Q: How can a binder grip a site that mixes greasy aromatic side chains with charged groups and exposed loop backbone? Here the binder is a nanobody, and the target is UPF0225 protein ABN611_35135.

Target: MPVPSSCPCGQGASYAACCQPLHLGKTTASTAEQLMRSRYTAFVMRDAAYLRRTWSVTTRPAALDFHFPDREWTGLEILDTTGGSPFHSEGTVEFRAHYTTNGRPGAQHENSTFTREAGEWVYVAAL

Starting nanobody: DVQLVESGGGLVQAGGSLRLSCAASGFTFSNYGMYWGRQAPGKGREWVSFIKYDGSYKAYASSVKGRFTISRDNAKNTLYLQMNNLKPEDTALYYCAKQDTDSFDSEGSWGQGTQVTVSS

Predicted structure:
């Protein structure tokens, strides 16, 4: 698969300068928002390993499936955050992820919760 | 297709007990965490309890902690909620839900619910 020229998460940088170092394990997310953006990009790229290792051990499922194979993600809009700074241990990120299914537009709206495990941000659950 | 069917609700006097069941089909039950939620008349949905896929972690809303116990039987594809010392404020439609395996796949993971009514 060709590497996308701009990162799917929408911060304006290339994938190589944005989410790829996190996906490769060269660095870790500094904020809950950065983690959320990296997980969105991992869904776009169907990177199950990254999604599993950034999921809280308390809520992580036994298997990770991509339930909507026909859904093509077209953008990510961050709506609000609480906590989640480099100095917090918990945070939330509210977002809208846009997609098309067979040419029809849709959006997923979620307020996701995050915490630190062993000093690193991980996804816990949706509110 | 995911199917979740709740049962065990009913009318009970305050201080009483009920055991709710949720029969699951259409997915590999033992791969996913499960939730109980409830919705009282005129209120939004309230999270009640969560159980990890293997039962090794359980969590409860503060309003029910110490009174409700979540459990699962992965061999029977069944989720349970034991509700003790019921109060009138526990009156609600109770429903189970399957944990989404990606944060963008939440549709269709709720049951229709079973009514619990607690009289004083």
């Amino acid at each position: 698969m060709p590497v996308p020229s701009s990162c799917p998460c929408g911060q304006g940088a290339s994938y190589a300068a944005c989410c790829q170092p996190l996906h490769l394990g060269k660095t870790t997310a500094s904020t809950a928002e950065q983690l959320m953006r990296s997980r969105y990009t991992a869904f776009v790229m169907r990177d199950a390993a990254y999604l599993r290792r950034t999921w809280s051990v308390t809520t992580r499922p036994a298997a990770l499936d991509f339930h909507f194979p026909d859904r093509e993600w077209t953008g990510l809009e961050i709506l609000d955050t609480t906590g989640g700074s480099p100095f917090h241990s918990e945070g939330t990120v509210e977002f809208r992820a846009h997609y098309t299914t067979n040419g029809r537009p849709g959006a997923q709206h979620e307020n996701s919760t995050f915490t630190r495990e062993a000093g690193e941000w991980v996804y816990v659950a949706a509110l | 297709d995911v199917q979740l069917v709740e049962s065990g609700g009913g009318l009970v006097q305050a201080g009483g007990s009920l055991r709710l069941s949720c029969a699951a089909s259409g997915f590999t039950f033992s791969n996913y965490g499960m939730y109980w939620g409830r919705q009282a008349p005129g209120k939004g949905r309230e999270w009640v309890s969560f159980i990890k896929y293997d039962g090794s972690y359980k969590a409860y809303a503060s309003s029910v902690k110490g009174r409700f116990t979540i459990s699962r039987d992965n061999a029977k594809n069944t989720l349970y909620l034991q509700m003790n010392n019921l109060k009138p404020e526990d009156t609600a439609l109770y429903y189970c839900a399957k944990q989404d395996t990606d944060s963008f796949d939440s549709e269709g993971s709720w049951g229709q619910g079973t009514q619990v009514t607690v009289s004083s």

A: It has to cover nonpolar surface while giving buried polar groups hydrogen-bond partners. All structures and outcomes here are computed, not measured. Numbering is sequential along each chain, not by an antibody scheme. Each variant is compared with its parent, the best design so far.

Q: What about F50E and Y53L? In CDR2, Phe50 rests on target Thr59, and Tyr53 on target Pro61 and Ala62.

A: The modelled interface deteriorates. No reliable pose emerges, but losing both rings may leave this target loop poorly covered.

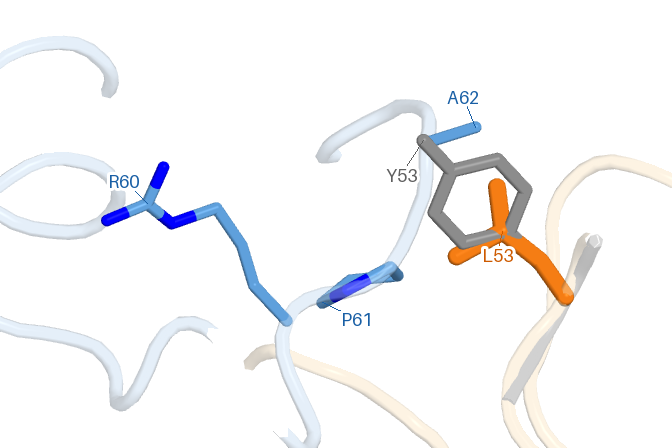
Y53L near target Arg60, Pro61 and Ala62, with the old side chain gray, the new orange and target residues blue. These views use one predicted model apiece and draw its polar contacts as dashes; a bond that most other predictions lack is treated as absent in the text.

Q: And S103N with S106Q, in CDR3? Ser103 grazes target Phe43 and Glu110, among others, while Ser106 hydrogen-bonds to target Gln108.

A: Predicted binding is about the same, so the parent stays. Where the amides sit is uncertain.

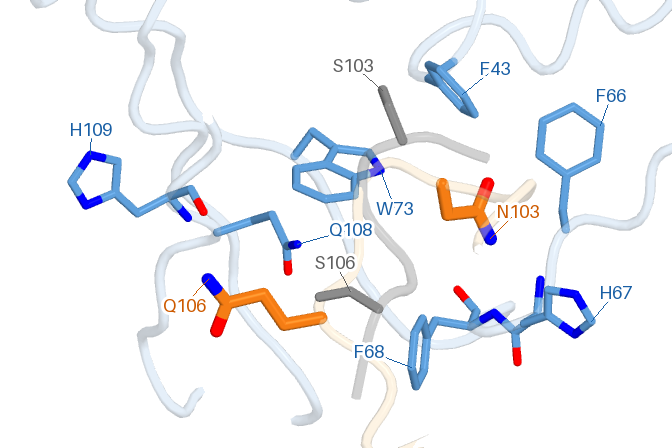
S103N and S106Q near target Phe43, Phe68 and Gln108.

Q: K52I and D102E? Lys52 hydrogen-bonds to the target's Val57 backbone, and Asp102 lies against target Phe43.

A: This pair is expected to hurt. The pose is unsure, but isoleucine cannot supply lysine's side-chain bond, and glutamate retains a charge that may suit Phe43 poorly.

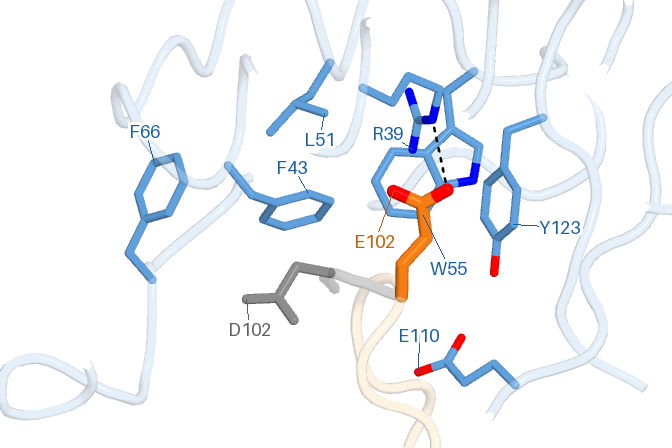
D102E near target Arg39, Phe43 and Trp55.

Q: What if S103N accompanies F104L? Phe104 nestles among target Met36, Tyr40, Phe43, Trp73 and Phe95.

A: The variant is less likely to bind, by the model, and has no dependable pose. Since S103N appeared tolerable earlier, suspicion falls on leucine's fit in this aromatic patch.

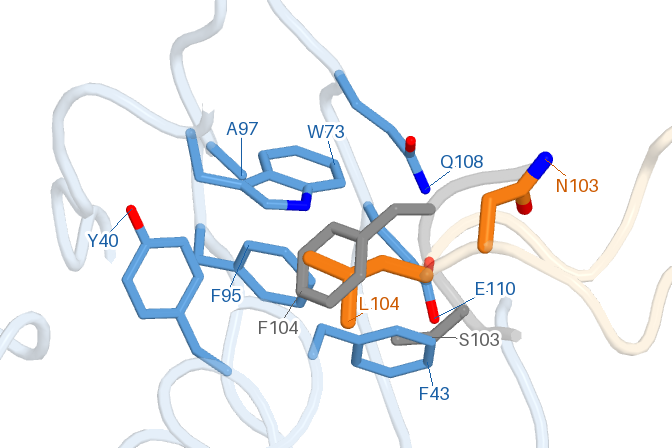
F104L and S103N near target Tyr40, Phe43 and Trp73.

Q: Y32K and Y57T? Tyr32 in CDR1 hydrogen-bonds to target Asp65, and Tyr57 in CDR2 leans on target Thr58.

A: A weaker binder is expected. The geometry is unresolved, but any attraction between lysine and Asp65 apparently fails to repay the loss of two tyrosines.

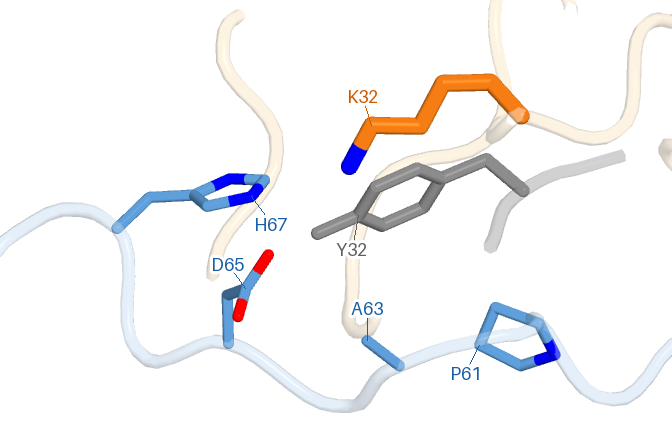
Y32K near target Ala63, Asp65 and His67.

Q: How about S103T and F104I, replacing the lightly touching serine and the ring in the aromatic patch?

A: The modelled interface improves, and this becomes the parent. Thr103 meets target Trp73, while Ile104 keeps only target Phe43. Those contacts do not explain the gain; perhaps the β-branched residues favor a useful CDR3 shape.

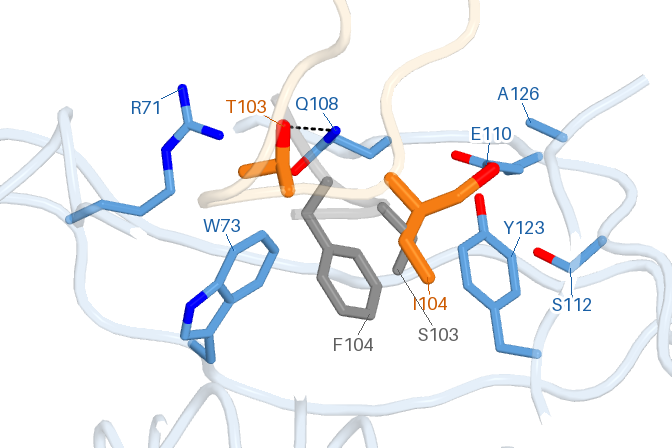
F104I and S103T near target Arg71, Trp73 and Gln108.

Q: S30L and Y53V? Ser30 in CDR1 skims target Ala62, and Tyr53 covers target Pro61 and Ala62.

A: Binding becomes far less likely, by the model. No pose is trustworthy, though valine may be too short to reproduce a ring's packing against proline.

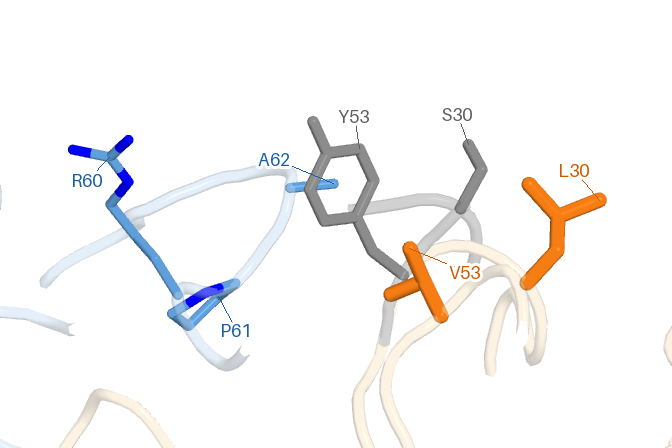
Y53V and S30L near target Pro61 and Ala62.

Q: D102L and T103G? In this parent, Asp102 hydrogen-bonds to target His67, and Thr103 touches target Trp73.

A: These are expected to help greatly, and both carry forward. The pose shifts: Leu102 settles against target Tyr40 and Phe43, while Gly103 hardly makes contact. Binder Tyr35 gains a hydrogen bond to the target's Ala126 backbone, and framework Trp47 reaches target Leu127, although Thr101 leaves target Pro61 and Leu64. Leucine probably suits the aromatic patch better than a charge, and glycine may let the loop turn.

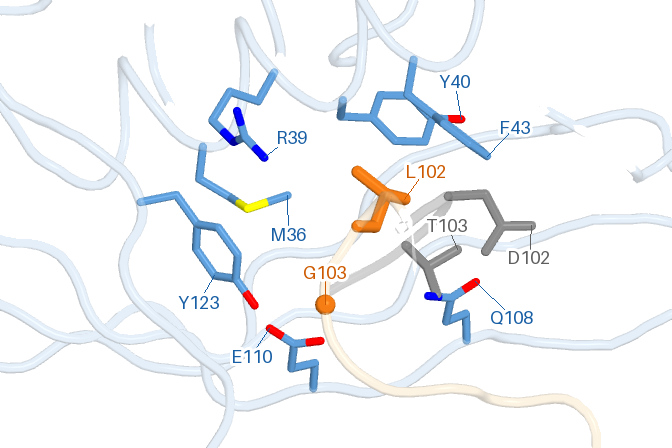
D102L and T103G near target Tyr40, Phe43 and Glu110.

Q: Y57N and G103M? Tyr57 now lies along target Thr58 and Thr59, and Gly103 brushes target Glu110 and Tyr123.

A: The modelled interface deteriorates sharply. Asn57 bonds to the Thr58 backbone, but Met103 scarcely reaches Glu110, and binder Tyr35 and Trp47 lose their hold on target Ala126 and Leu127. Added bulk at 103 or the missing ring may unseat the nanobody.

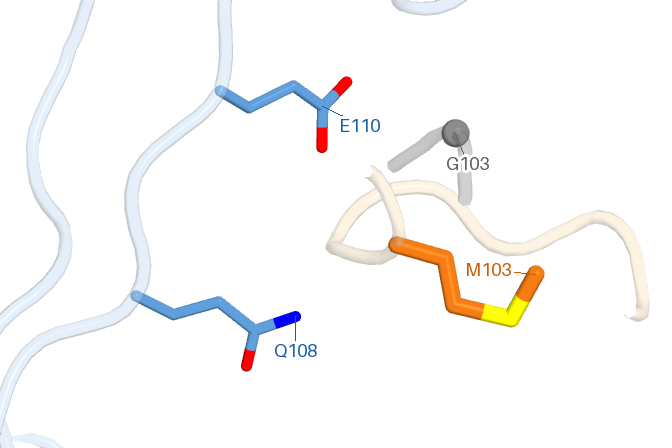
G103M near target Gln108 and Glu110.

Q: What happens with T101F and L102Y? Thr101 touches target Phe43 and bonds to the Asp65 backbone; Leu102 sits on target Tyr40 and Phe43.

A: A much weaker binder is expected. Phe101 contacts target Phe43 and Leu51, while Tyr102 contacts target Phe43, Trp73 and Gln108. New backbone bonds to target Tyr123 seemingly cannot offset losing threonine's hydrogen bond and leucine's fit against Tyr40.

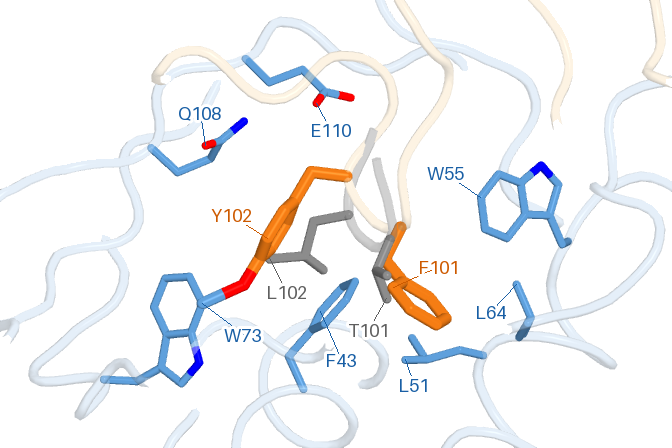
L102Y and T101F near target Phe43, Leu51 and Trp73.

Q: Y53R and G103S, changing the ring on target Pro61 and the glycine near target Glu110?

A: They are expected to hurt badly. Without a settled pose, the cause is speculative: arginine may be repelled by target Arg60, or serine may restrict the turn.

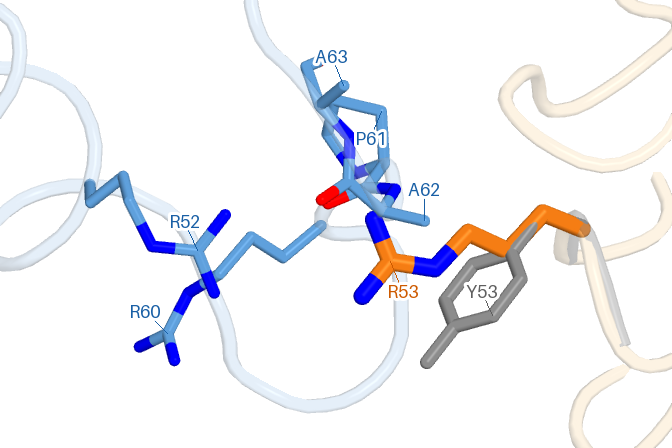
Y53R near target Arg52, Arg60 and Pro61.

Q: And Y53R with Y32R? Tyr32 now only grazes target Pro61, Ala63 and Asp65.

A: By the model, this is far less likely to bind, and its placement is unclear. Every variant lacking Tyr53 fares worse, suggesting that its ring matters, although none changes it alone.

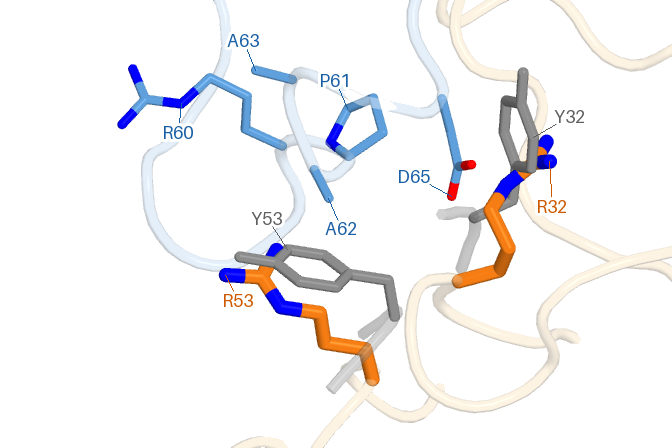
Y53R and Y32R near target Arg60, Pro61 and Asp65.

Q: Y35T and I104M? Tyr35 in CDR1 holds target Ala125 and Ala126; Ile104 now touches target Ala126 and Glu110, bonding to the latter through its backbone.

A: The modelled interface deteriorates greatly. Thr35 has no lasting contact, Met104 moves to target Phe43 and Gln108, and binder Thr101 loses its hydrogen bond. Threonine probably lacks the reach, and flexible methionine may position CDR3 differently.

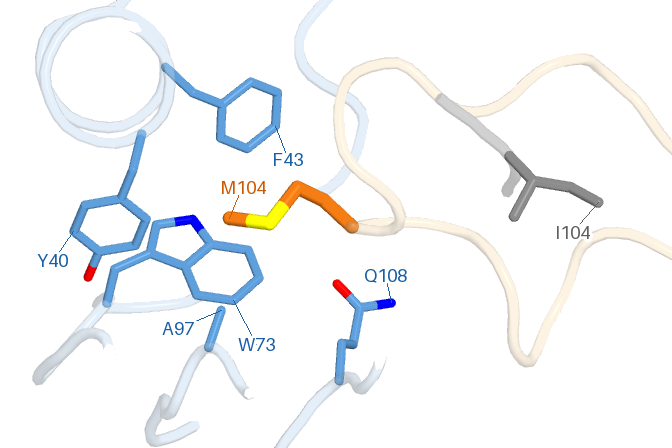
I104M near target Phe43, Trp73 and Gln108.

Q: Q99Y and S106N? In CDR3, Gln99 lies against target Trp55 and Pro61 and bonds to the Thr59 backbone. Ser106 now just brushes target Gln108.

A: The prediction is a far weaker binder, with no clear pose. Tyrosine may crowd a space where glutamine's slimmer amide satisfies the backbone.

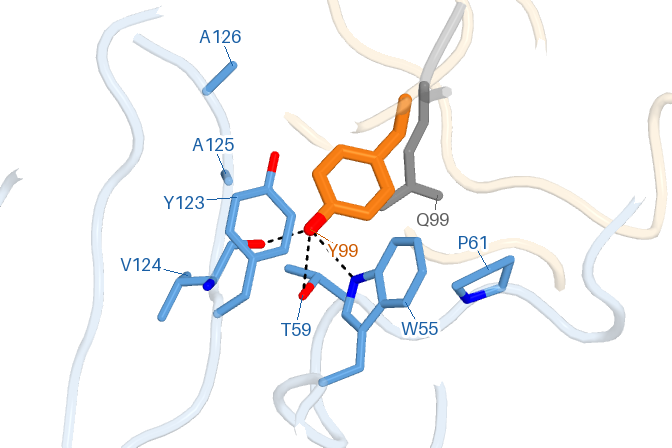
Q99Y near target Trp55, Thr59 and Pro61.

Q: D100G and S106P? Asp100 skims target Trp55, Phe68 and Gln108, and Ser106 skims Gln108 too.

A: This pair is expected to help and becomes the parent. Pro106 fits against target Phe68, Arg71 and Gln108, Gly100 grazes Trp55, and Leu102 gains target Met36. Proline may add packing and stiffen the loop, while glycine removes a little-used charge.

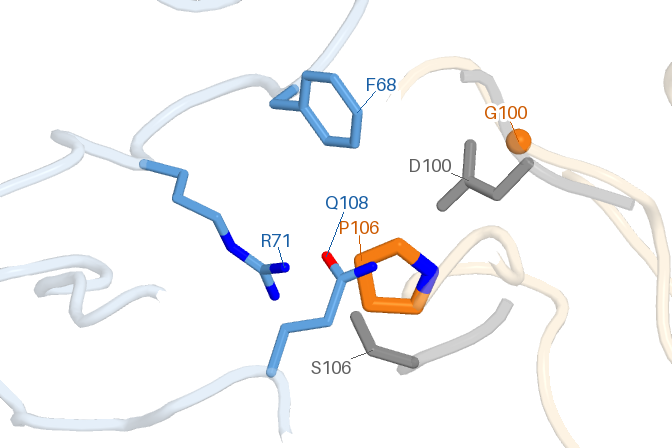
S106P and D100G near target Phe68, Arg71 and Gln108.

Q: K98H and E107F, near the base of CDR3? Lys98 lightly touches target Asp65, and Glu107 has no consistent target contact.

A: The modelled interface deteriorates severely. Phe107 reaches target Phe68 and Tyr32 bonds to Asp65, but His98 makes no stable contact. Leu102 loses target Tyr40, and CDR1 loses target Ala63. The original charged residues may support the loop's shape.

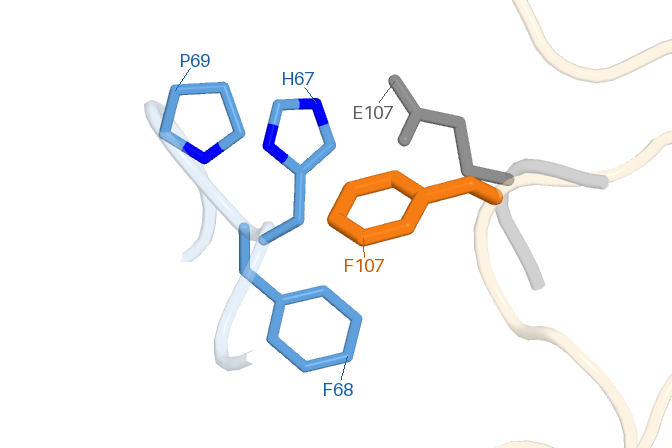
E107F near target His67, Phe68 and Pro69.

Q: Which design comes out best overall?

A: The one carrying D100G, D102L, S103G (by way of threonine), F104I and S106P. It is expected to be a far stronger binder than the start.

Final nanobody: DVQLVESGGGLVQAGGSLRLSCAASGFTFSNYGMYWGRQAPGKGREWVSFIKYDGSYKAYASSVKGRFTISRDNAKNTLYLQMNNLKPEDTALYYCAKQGTLGIDPEGSWGQGTQVTVSS

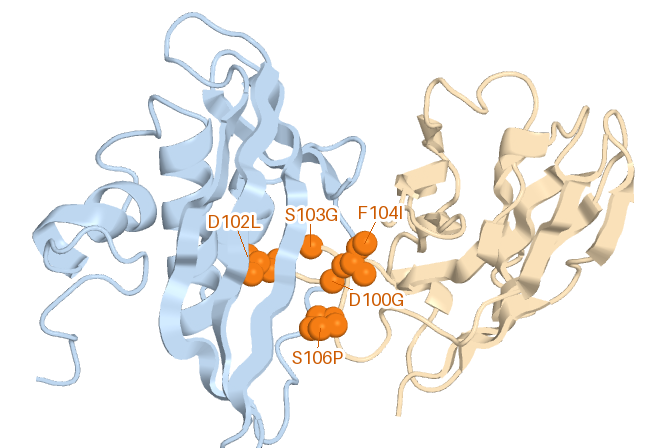
The final complex, with the target pale blue, the binder pale orange and side chains that differ from the start as orange spheres.

Q: What does this target want from a binder?

A: The predictions favor leucine at binder position 102, against target Met36, Tyr40, Phe43 and Phe95. Around it they favor glycines at 100 and 103, a branched Ile104 whose backbone bonds to target Gln108 and Glu110, and Pro106 against target Phe68.

Along the target loop from Val57 to Asp65, they favor aromatic cover from binder Phe50, Tyr53 and Tyr57, with Asn31, Lys52, Gln99 and Thr101 hydrogen-bonding to the target's backbone. Binder Tyr35 and Trp47 hold the target's C-terminus.

They argue against removing those rings, putting aromatics at 99, 101 or 102, enlarging Gly103, or exchanging Lys98 and Glu107 together. Because the replacements come in pairs, each single-position preference remains an inference.